Fitting a nanobody to an Abiotrophia UPF0302 protein

How do you cover a surface where greasy and charged side chains sit side by side? This largely helical site on the UPF0302 domain-containing protein from Abiotrophia poses that problem: burying hydrophobic groups pays, but polar groups stripped of water need new partners.

The target sequence: MINKHQRKRQFIAWLLQHYRHANPTVNYFLEFLMVQPDYIQYVEFSDQVEYASHGVYISYVEQTAVPFRYYKEGKSYSSCEQAFHDLRLNAQGAQPVTFYIELNIPDYIATLYRYDLFTQPDYLPEDSAFLDQLEMGLTQVTRQVRRKQLKEQVDLALDQGAFDIVNQLLNQLEELEGHDQDY

The starting nanobody: QLQLVESGGGLVQAGGSLRLSCTASGFTYPAGWFRQGPGKEREFVASITPLSYFTYYADSVKGRFTISRDNAKNTLYLQMNSLKSEDTAVYYCAAIDPFRPFDFYREESYDYWGKGTRVTVSS

Predicted structure:
């Protein structure tokens, strides 16, 4: 079984044998990774790299509006030279981070699986506003169900004349409404 | 420090062929050839990536010149065919240090240079 560095090198070699980018600096950048193990170790292949802290998008589609894009911490650059510079400085830094590369080529994801190289994107934004709204709605529904149950139990206890039980249930109902104010 | 040594220059008749060589002490960099004719500025001729996946040529030499490299021998080649009097120049081997931004076509991007080899094309 060949190691991951060798699989990355083999994938890039396959890529360069089948595809030529119109920008010569992009062609060299990919070839540089093949000969420089100190840098390729910080490179992973994934998708949706515009959301990564360091993402590199390379398109081989003819006449594309976006042949190359480098995403860095919410900003974007059209310069491959900037991505190359940053990757080199990253390898020399105290806390190296991962650069994620996405290629727009036919069968990209299937090809990455064949090389065992697809890295799950762990950088996708969560919809925290939606999750907060869902959690609030579920909390309210749960309290409404409990409130209804307590009111039904109070009515039953009143019908049976069990007034000690009525007082206990009313205290629970009052405590439940106090939690509503906390949210 | 990378040292580059050109060889293979000489006198040749128009229409003839010549092969230049450039040897280095350790050679995994992008590399190329430039030339300077009499009374002219130094100009780009050809370049090649470290593993030879890509080659680039000045328009004036496309179809006539071929750049290649043999990394096992640390040697860069320029095969020059169908030579013209306009090809008379001192030919320089050069290499890029990839640790800074560069443009393959611009001589300012090349960090290491040989001393050159003279090619004279007679009519």

All structures and outcomes here are computed, and none has been measured. Each design is compared with its parent, the best so far. Numbering runs sequentially along each chain rather than following an antibody scheme.

1. Q: Is P30F/Y53M/F54A a predicted downgrade from the parent? A: Yes, a large one. In the parent, Pro30 in the binding loop CDR1 rests on target Tyr28, while Tyr53 and Phe54 in CDR2 share target Leu16. The variant has no reliable placement, and any of the three substitutions could be responsible.

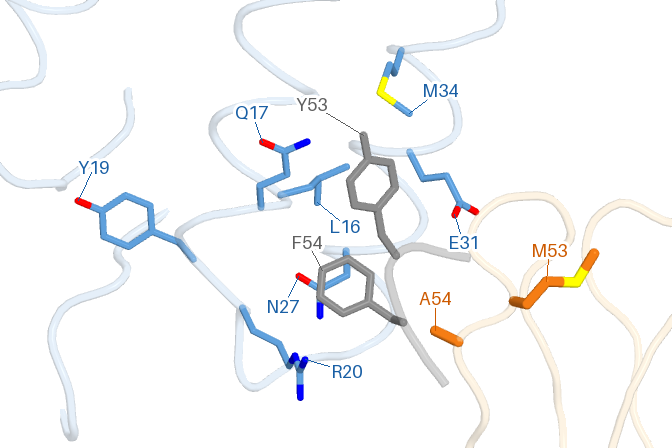
F54A and Y53M near target Leu16, Arg20, Glu31 and Met34, with old side chains gray, new ones orange and target residues blue. These views use one predicted model apiece and draw its polar contacts as dashes; a bond that most other predictions lack is treated as absent in the text.

2. Q: Can S52R be regarded as beneficial for predicted binding? A: No, it is inconsequential. Serine and arginine both merely graze target Glu31, so the added charge finds no salt bridge. Binder Tyr53 picks up target Gln17, but the parent stays.

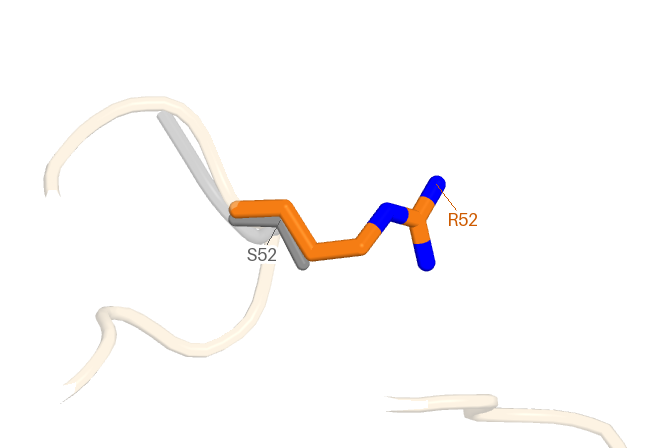
S52R, with no target residue close enough to draw.

3. Q: Is modelled complex formation favoured or disfavoured by F54T/F99A/R100W? A: Neither, and the parent is retained. Thr54 loses target Leu16 but keeps Arg20 and Asn27, while binder Tyr53 gains contacts, perhaps compensating. In CDR3, Ala99 gives up packing against target Arg88 yet preserves the backbone hydrogen bond to it. Trp100 finds no lasting partner.

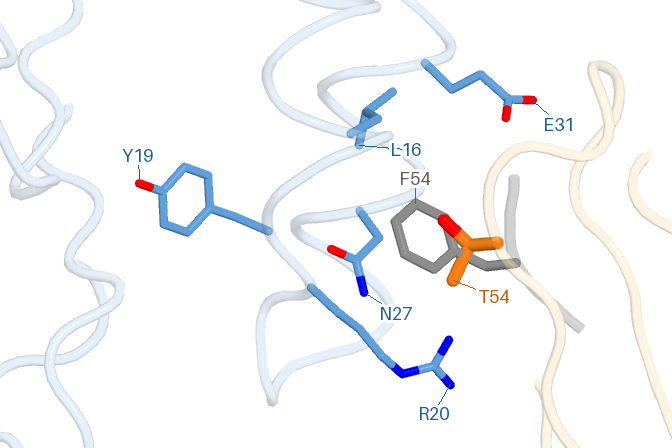
F54T beside target Leu16, Arg20 and Asn27.

4. Q: In the model, does L51S/T55W/Y56T tighten or loosen the complex? A: It loosens it greatly. The parent's Leu51 lies against target Glu31, Met34 and Val35, and its Tyr56 covers target Pro24 and hydrogen-bonds to Asn27. Shortening both plausibly strips away that support, though the bulky Trp55 may contribute.

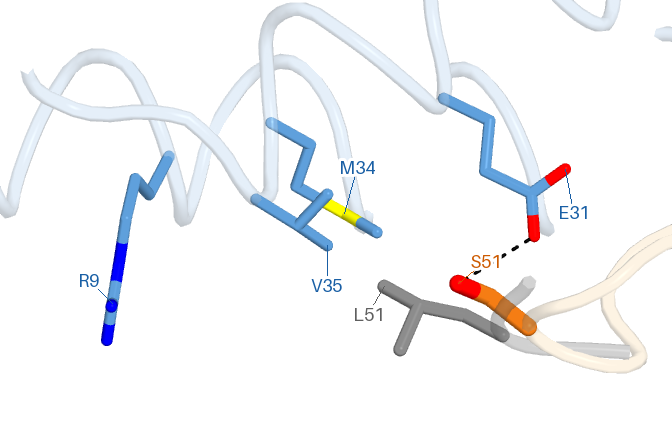
L51S beside target Glu31, Met34 and Val35.

5. Q: Should F54Q/T55W/R100D be considered a downgrade? A: Yes, a steep one is predicted. Of the replaced residues, only Phe54 is well engaged, against target Leu16, Arg20 and Asn27. Yet design 3 manages without that ring, so its loss alone may not explain why this variant cannot be placed confidently.

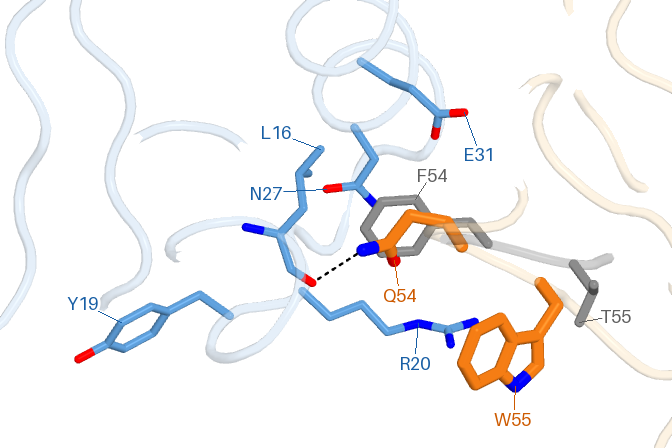
F54Q and T55W near target Leu16, Arg20 and Asn27.

6. Q: Is F54Y/Y56H/R100N expected to benefit target engagement? A: No, it is highly detrimental. His56 may fall short of target Asn27, which Tyr56 hydrogen-bonds, and the extra hydroxyl at binder position 54 may crowd the surface near target Leu16. Without a trustworthy structure, both remain guesses.

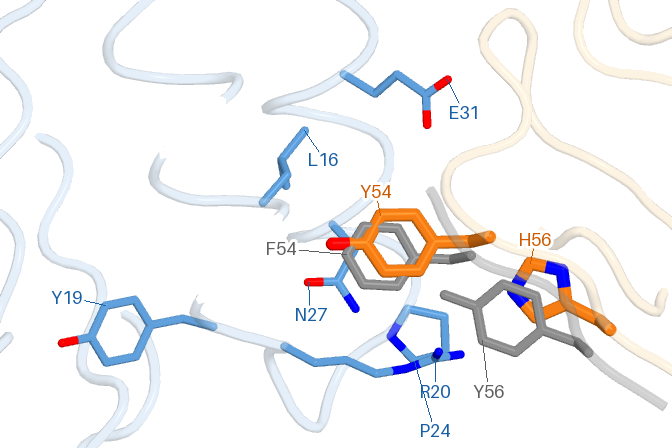
F54Y and Y56H near target Leu16, Arg20, Pro24 and Asn27.

7. Q: Does the prediction favour or disfavour complex formation with Y53N? A: It disfavours it. The binder's Tyr53 spans target Leu16, Glu31 and Met34. Short, polar asparagine probably cannot cover this largely hydrophobic patch, and the variant settles into no clear position.

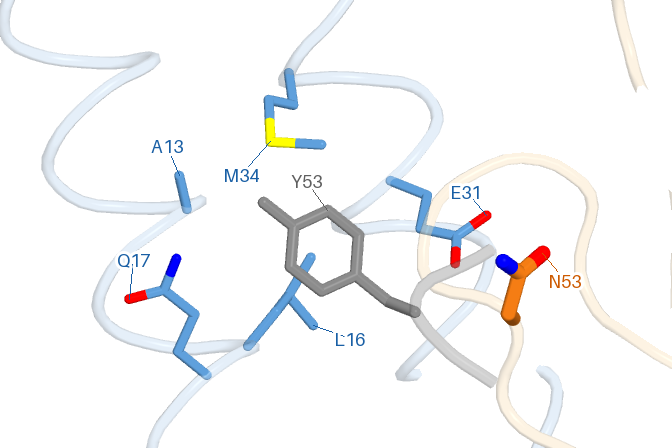
Y53N among target Leu16, Glu31 and Met34.

8. Q: Does F54H/F99L/F102S tighten or loosen the modelled complex? A: It tightens it, and this becomes the parent. His54 keeps phenylalanine's packing and adds hydrogen bonds to the target backbone at Leu16 and Tyr19. Leu99 retains the backbone bond to target Arg88, while Ser102 trades packing on target Tyr28 and Phe84 for a backbone bond to Thr25. Histidine's polar ring is an attractive explanation, but no design isolates it.

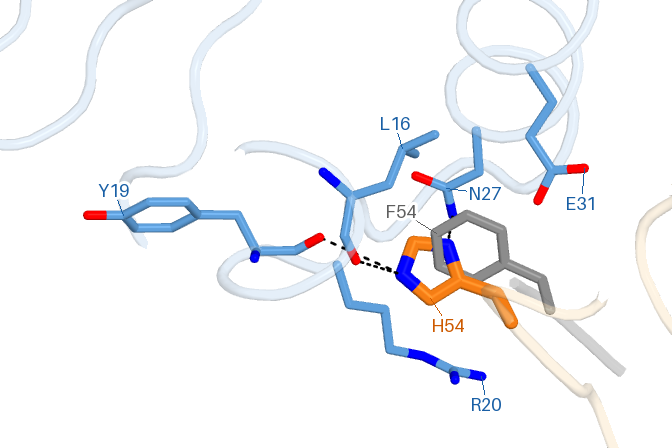
F54H beside target Leu16, Tyr19, Arg20 and Asn27.

9. Q: Is L99T a step down from the new parent? A: No, it is a predicted lateral move, and Leu99 stays. Like phenylalanine, alanine and leucine, threonine makes the backbone hydrogen bond to target Arg88, suggesting that the side chain matters little.

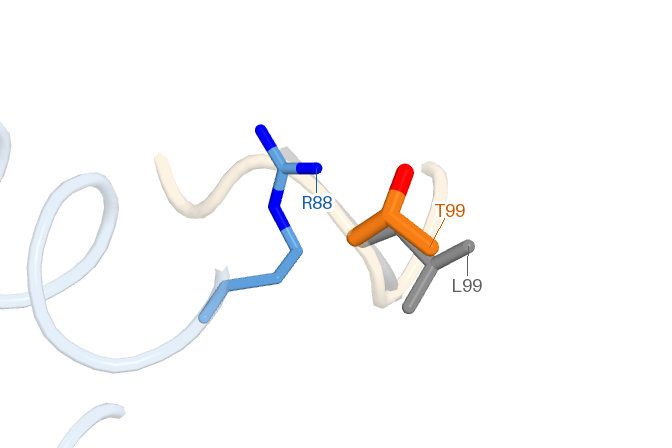
L99T next to target Arg88.

10. Q: Does P50K/T55W/F104V help predicted engagement? A: No, it does severe harm. The parent's Pro50 and Phe104 both press against target Tyr28, and its Thr55 makes a backbone hydrogen bond to target Arg20. A charged lysine and a smaller valine could spoil the packing around that tyrosine, although Trp55 is again a suspect.

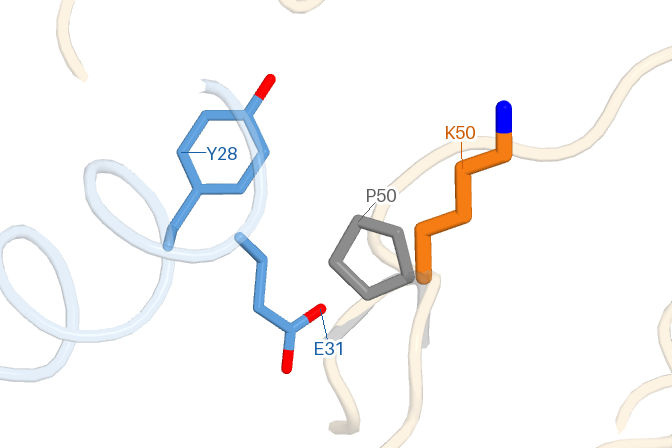
P50K laid onto the parent's pose, near target Tyr28 and Glu31.

11. Q: Is complex formation favoured or disfavoured by Y53V? A: Strongly disfavoured in the model. Tyr53 now touches target Ala13, Leu16, Gln17, Glu31 and Met34. Valine yields no dependable complex, suggesting that hydrophobicity without the ring's reach is insufficient.

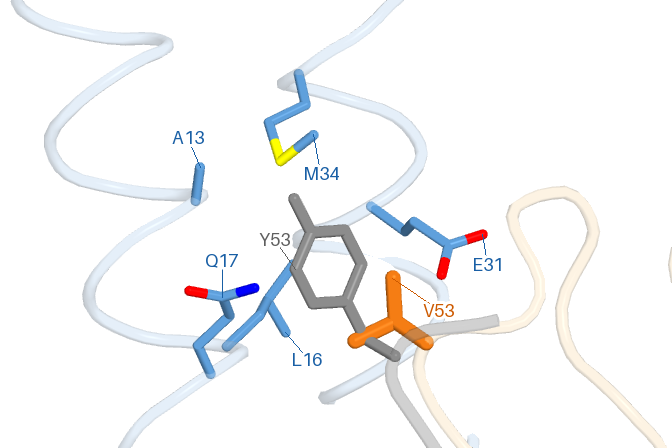
Y53V among target Ala13, Leu16, Gln17, Glu31 and Met34.

12. Q: Is the computed complex tighter or looser with Y53K? A: Much looser. Lysine is long and could in principle pair with target Glu31, but no convincing arrangement emerges. It probably lacks the broad, flat face that tyrosine offers target Leu16 and Met34.

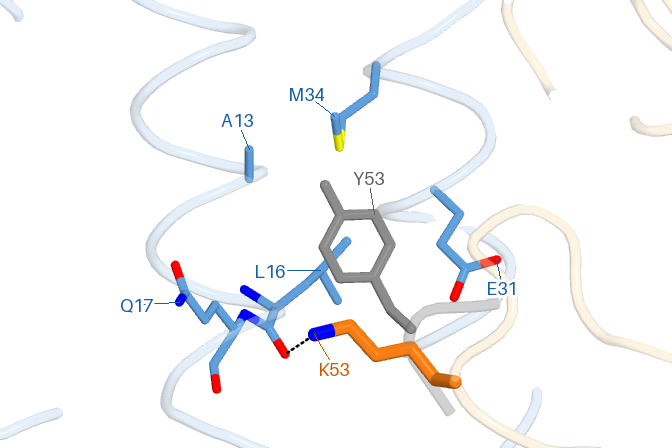
Y53K near target Leu16, Glu31 and Met34.

13. Q: Should D111S count as a downgrade? A: No, it is a predicted upgrade and is carried forward. Neither residue, at the base of CDR3, makes sustained contact with the target, so contacts do not explain the gain. An effect on loop shape or overall charge is possible.

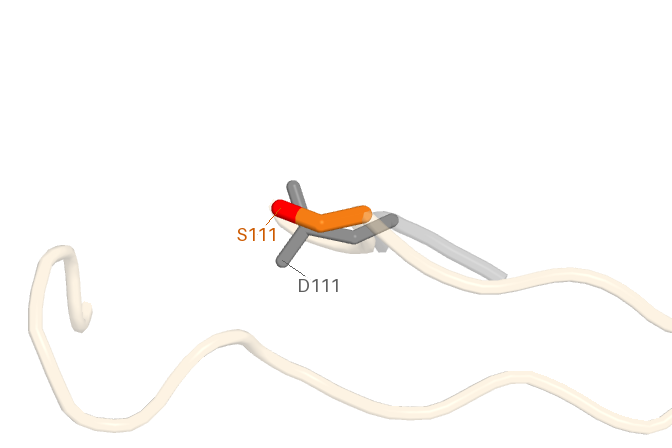
D111S, with no target residue near enough to show.

14. Q: Can Y29N be regarded as beneficial for modelled binding? A: Yes, greatly, and it joins the parent. Neither tyrosine nor asparagine engages the target steadily. The one new encounter brings binder Arg100 near the like-charged target Arg88, which hardly explains an improvement. Asn29 may instead influence how CDR1 sits.

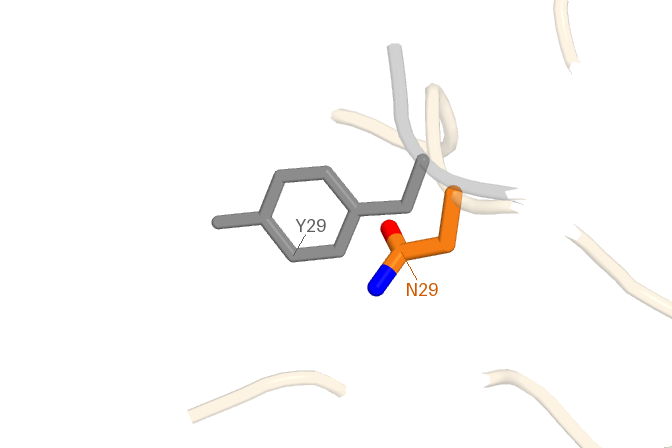
Y29N, with no target residue within drawing distance.

15. Q: Does P98W favour or disfavour predicted complex formation? A: It disfavours it heavily. Trp98 reaches target Phe32 but forfeits proline's backbone hydrogen bond to Tyr28. Binder Leu99 and Pro101 also lose their packing on target Phe32 and Tyr28, respectively, suggesting that swapping a rigid proline for a large ring unsettles CDR3.

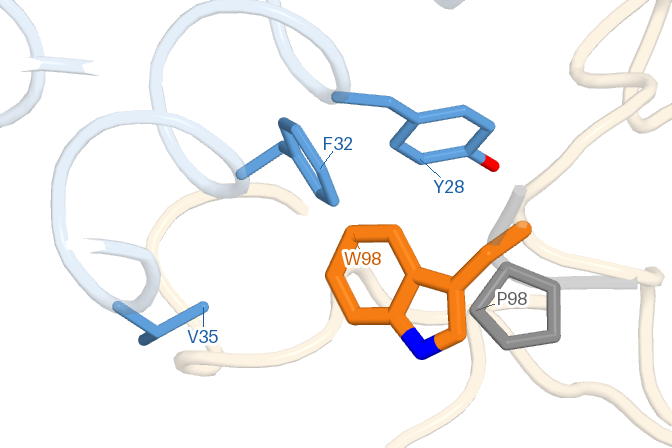
P98W near target Tyr28, Phe32 and Val35.

16. Q: In the model, does R100D tighten or loosen the complex? A: It loosens it sharply. With binder Arg100 close to target Arg88, reversing the charge looks appealing, yet the variant has no credible docking position. The contacts do not explain this. Arginine may not be essential either, since design 3 tolerates tryptophan in an earlier background.

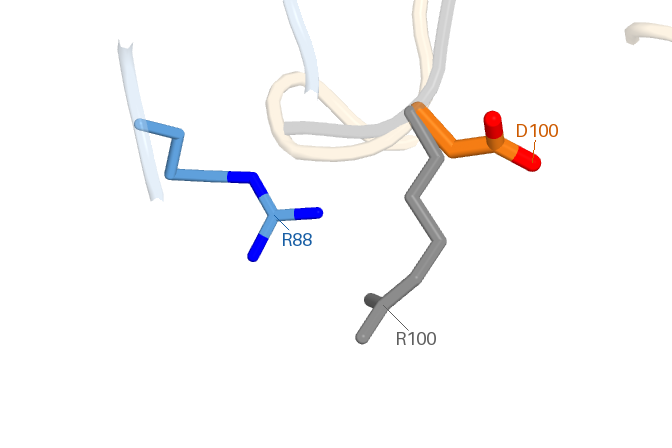
R100D laid onto the parent's pose, beside target Arg88.

17. Q: Is P30W/T55Y/D103N a downgrade in the prediction? A: Yes, a major one. The parent's compact Pro30 meets target Tyr28, its Thr55 makes a backbone bond to target Arg20, and its Asp103 only skims target Thr25 and Glu81. The two new aromatic side chains may crowd the interface, but the three effects cannot be separated.

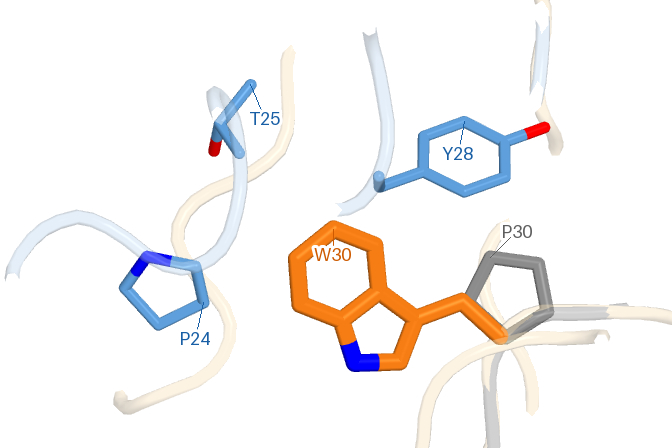
P30W laid onto the parent's pose, near target Pro24, Thr25 and Tyr28.

18. Q: Is S102T expected to improve engagement? A: No, it makes little difference and is not kept. The backbone hydrogen bond to target Thr25 survives, so the extra methyl group seems to fit. Binder Leu51 gains target Met34, and binder Arg100 leaves target Arg88, without evident benefit.

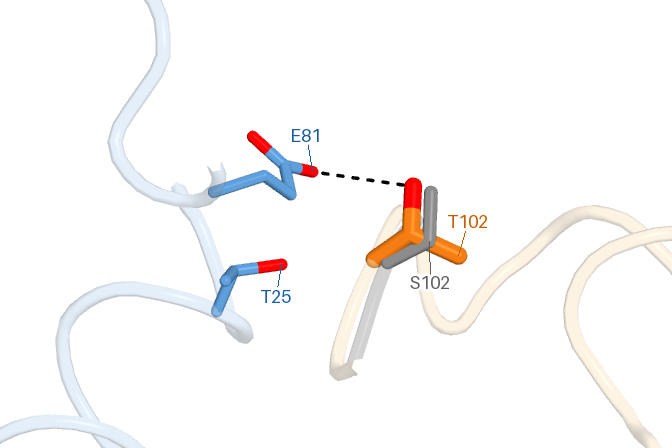
S102T beside target Thr25 and Glu81.

The overall best is design 14, which carries Y29N/F54H/F99L/F102S/D111S. It ranks far above the start, with a confidently predicted interface.

Its sequence: QLQLVESGGGLVQAGGSLRLSCTASGFTNPAGWFRQGPGKEREFVASITPLSYHTYYADSVKGRFTISRDNAKNTLYLQMNSLKSEDTAVYYCAAIDPLRPSDFYREESYSYWGKGTRVTVSS

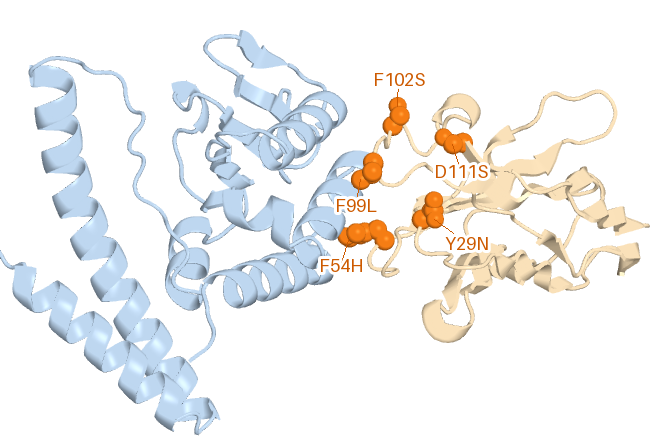
The whole final complex, with the target pale blue, the binder pale orange and side chains that differ from the start as orange spheres.

What does this target want? In CDR2, the predictions favour a broad aromatic side chain at position 53, where tyrosine covers the patch around target Leu16 and Met34 and outperforms asparagine, valine and lysine. The best design flanks it with a hydrophobic Leu51 against target Glu31 and with rings that both pack and hydrogen-bond: His54 at target Leu16, and Tyr56 at target Pro24 and Asn27.

Around target Tyr28, the favoured arrangement uses compact binder prolines at 30, 50, 98 and 101, plus the aromatic Phe104, though only Pro98 is tested alone. Binder positions 99 and 102 make backbone hydrogen bonds and accept some variety. Away from direct contact, the predictions prefer the small, neutral Asn29 and Ser111.

They argue against losing the ring at 53, or placing tryptophan at 98 or aspartate at 100. Large aromatics at 55 also deserve caution: every design carrying one fares far worse, although always alongside other substitutions.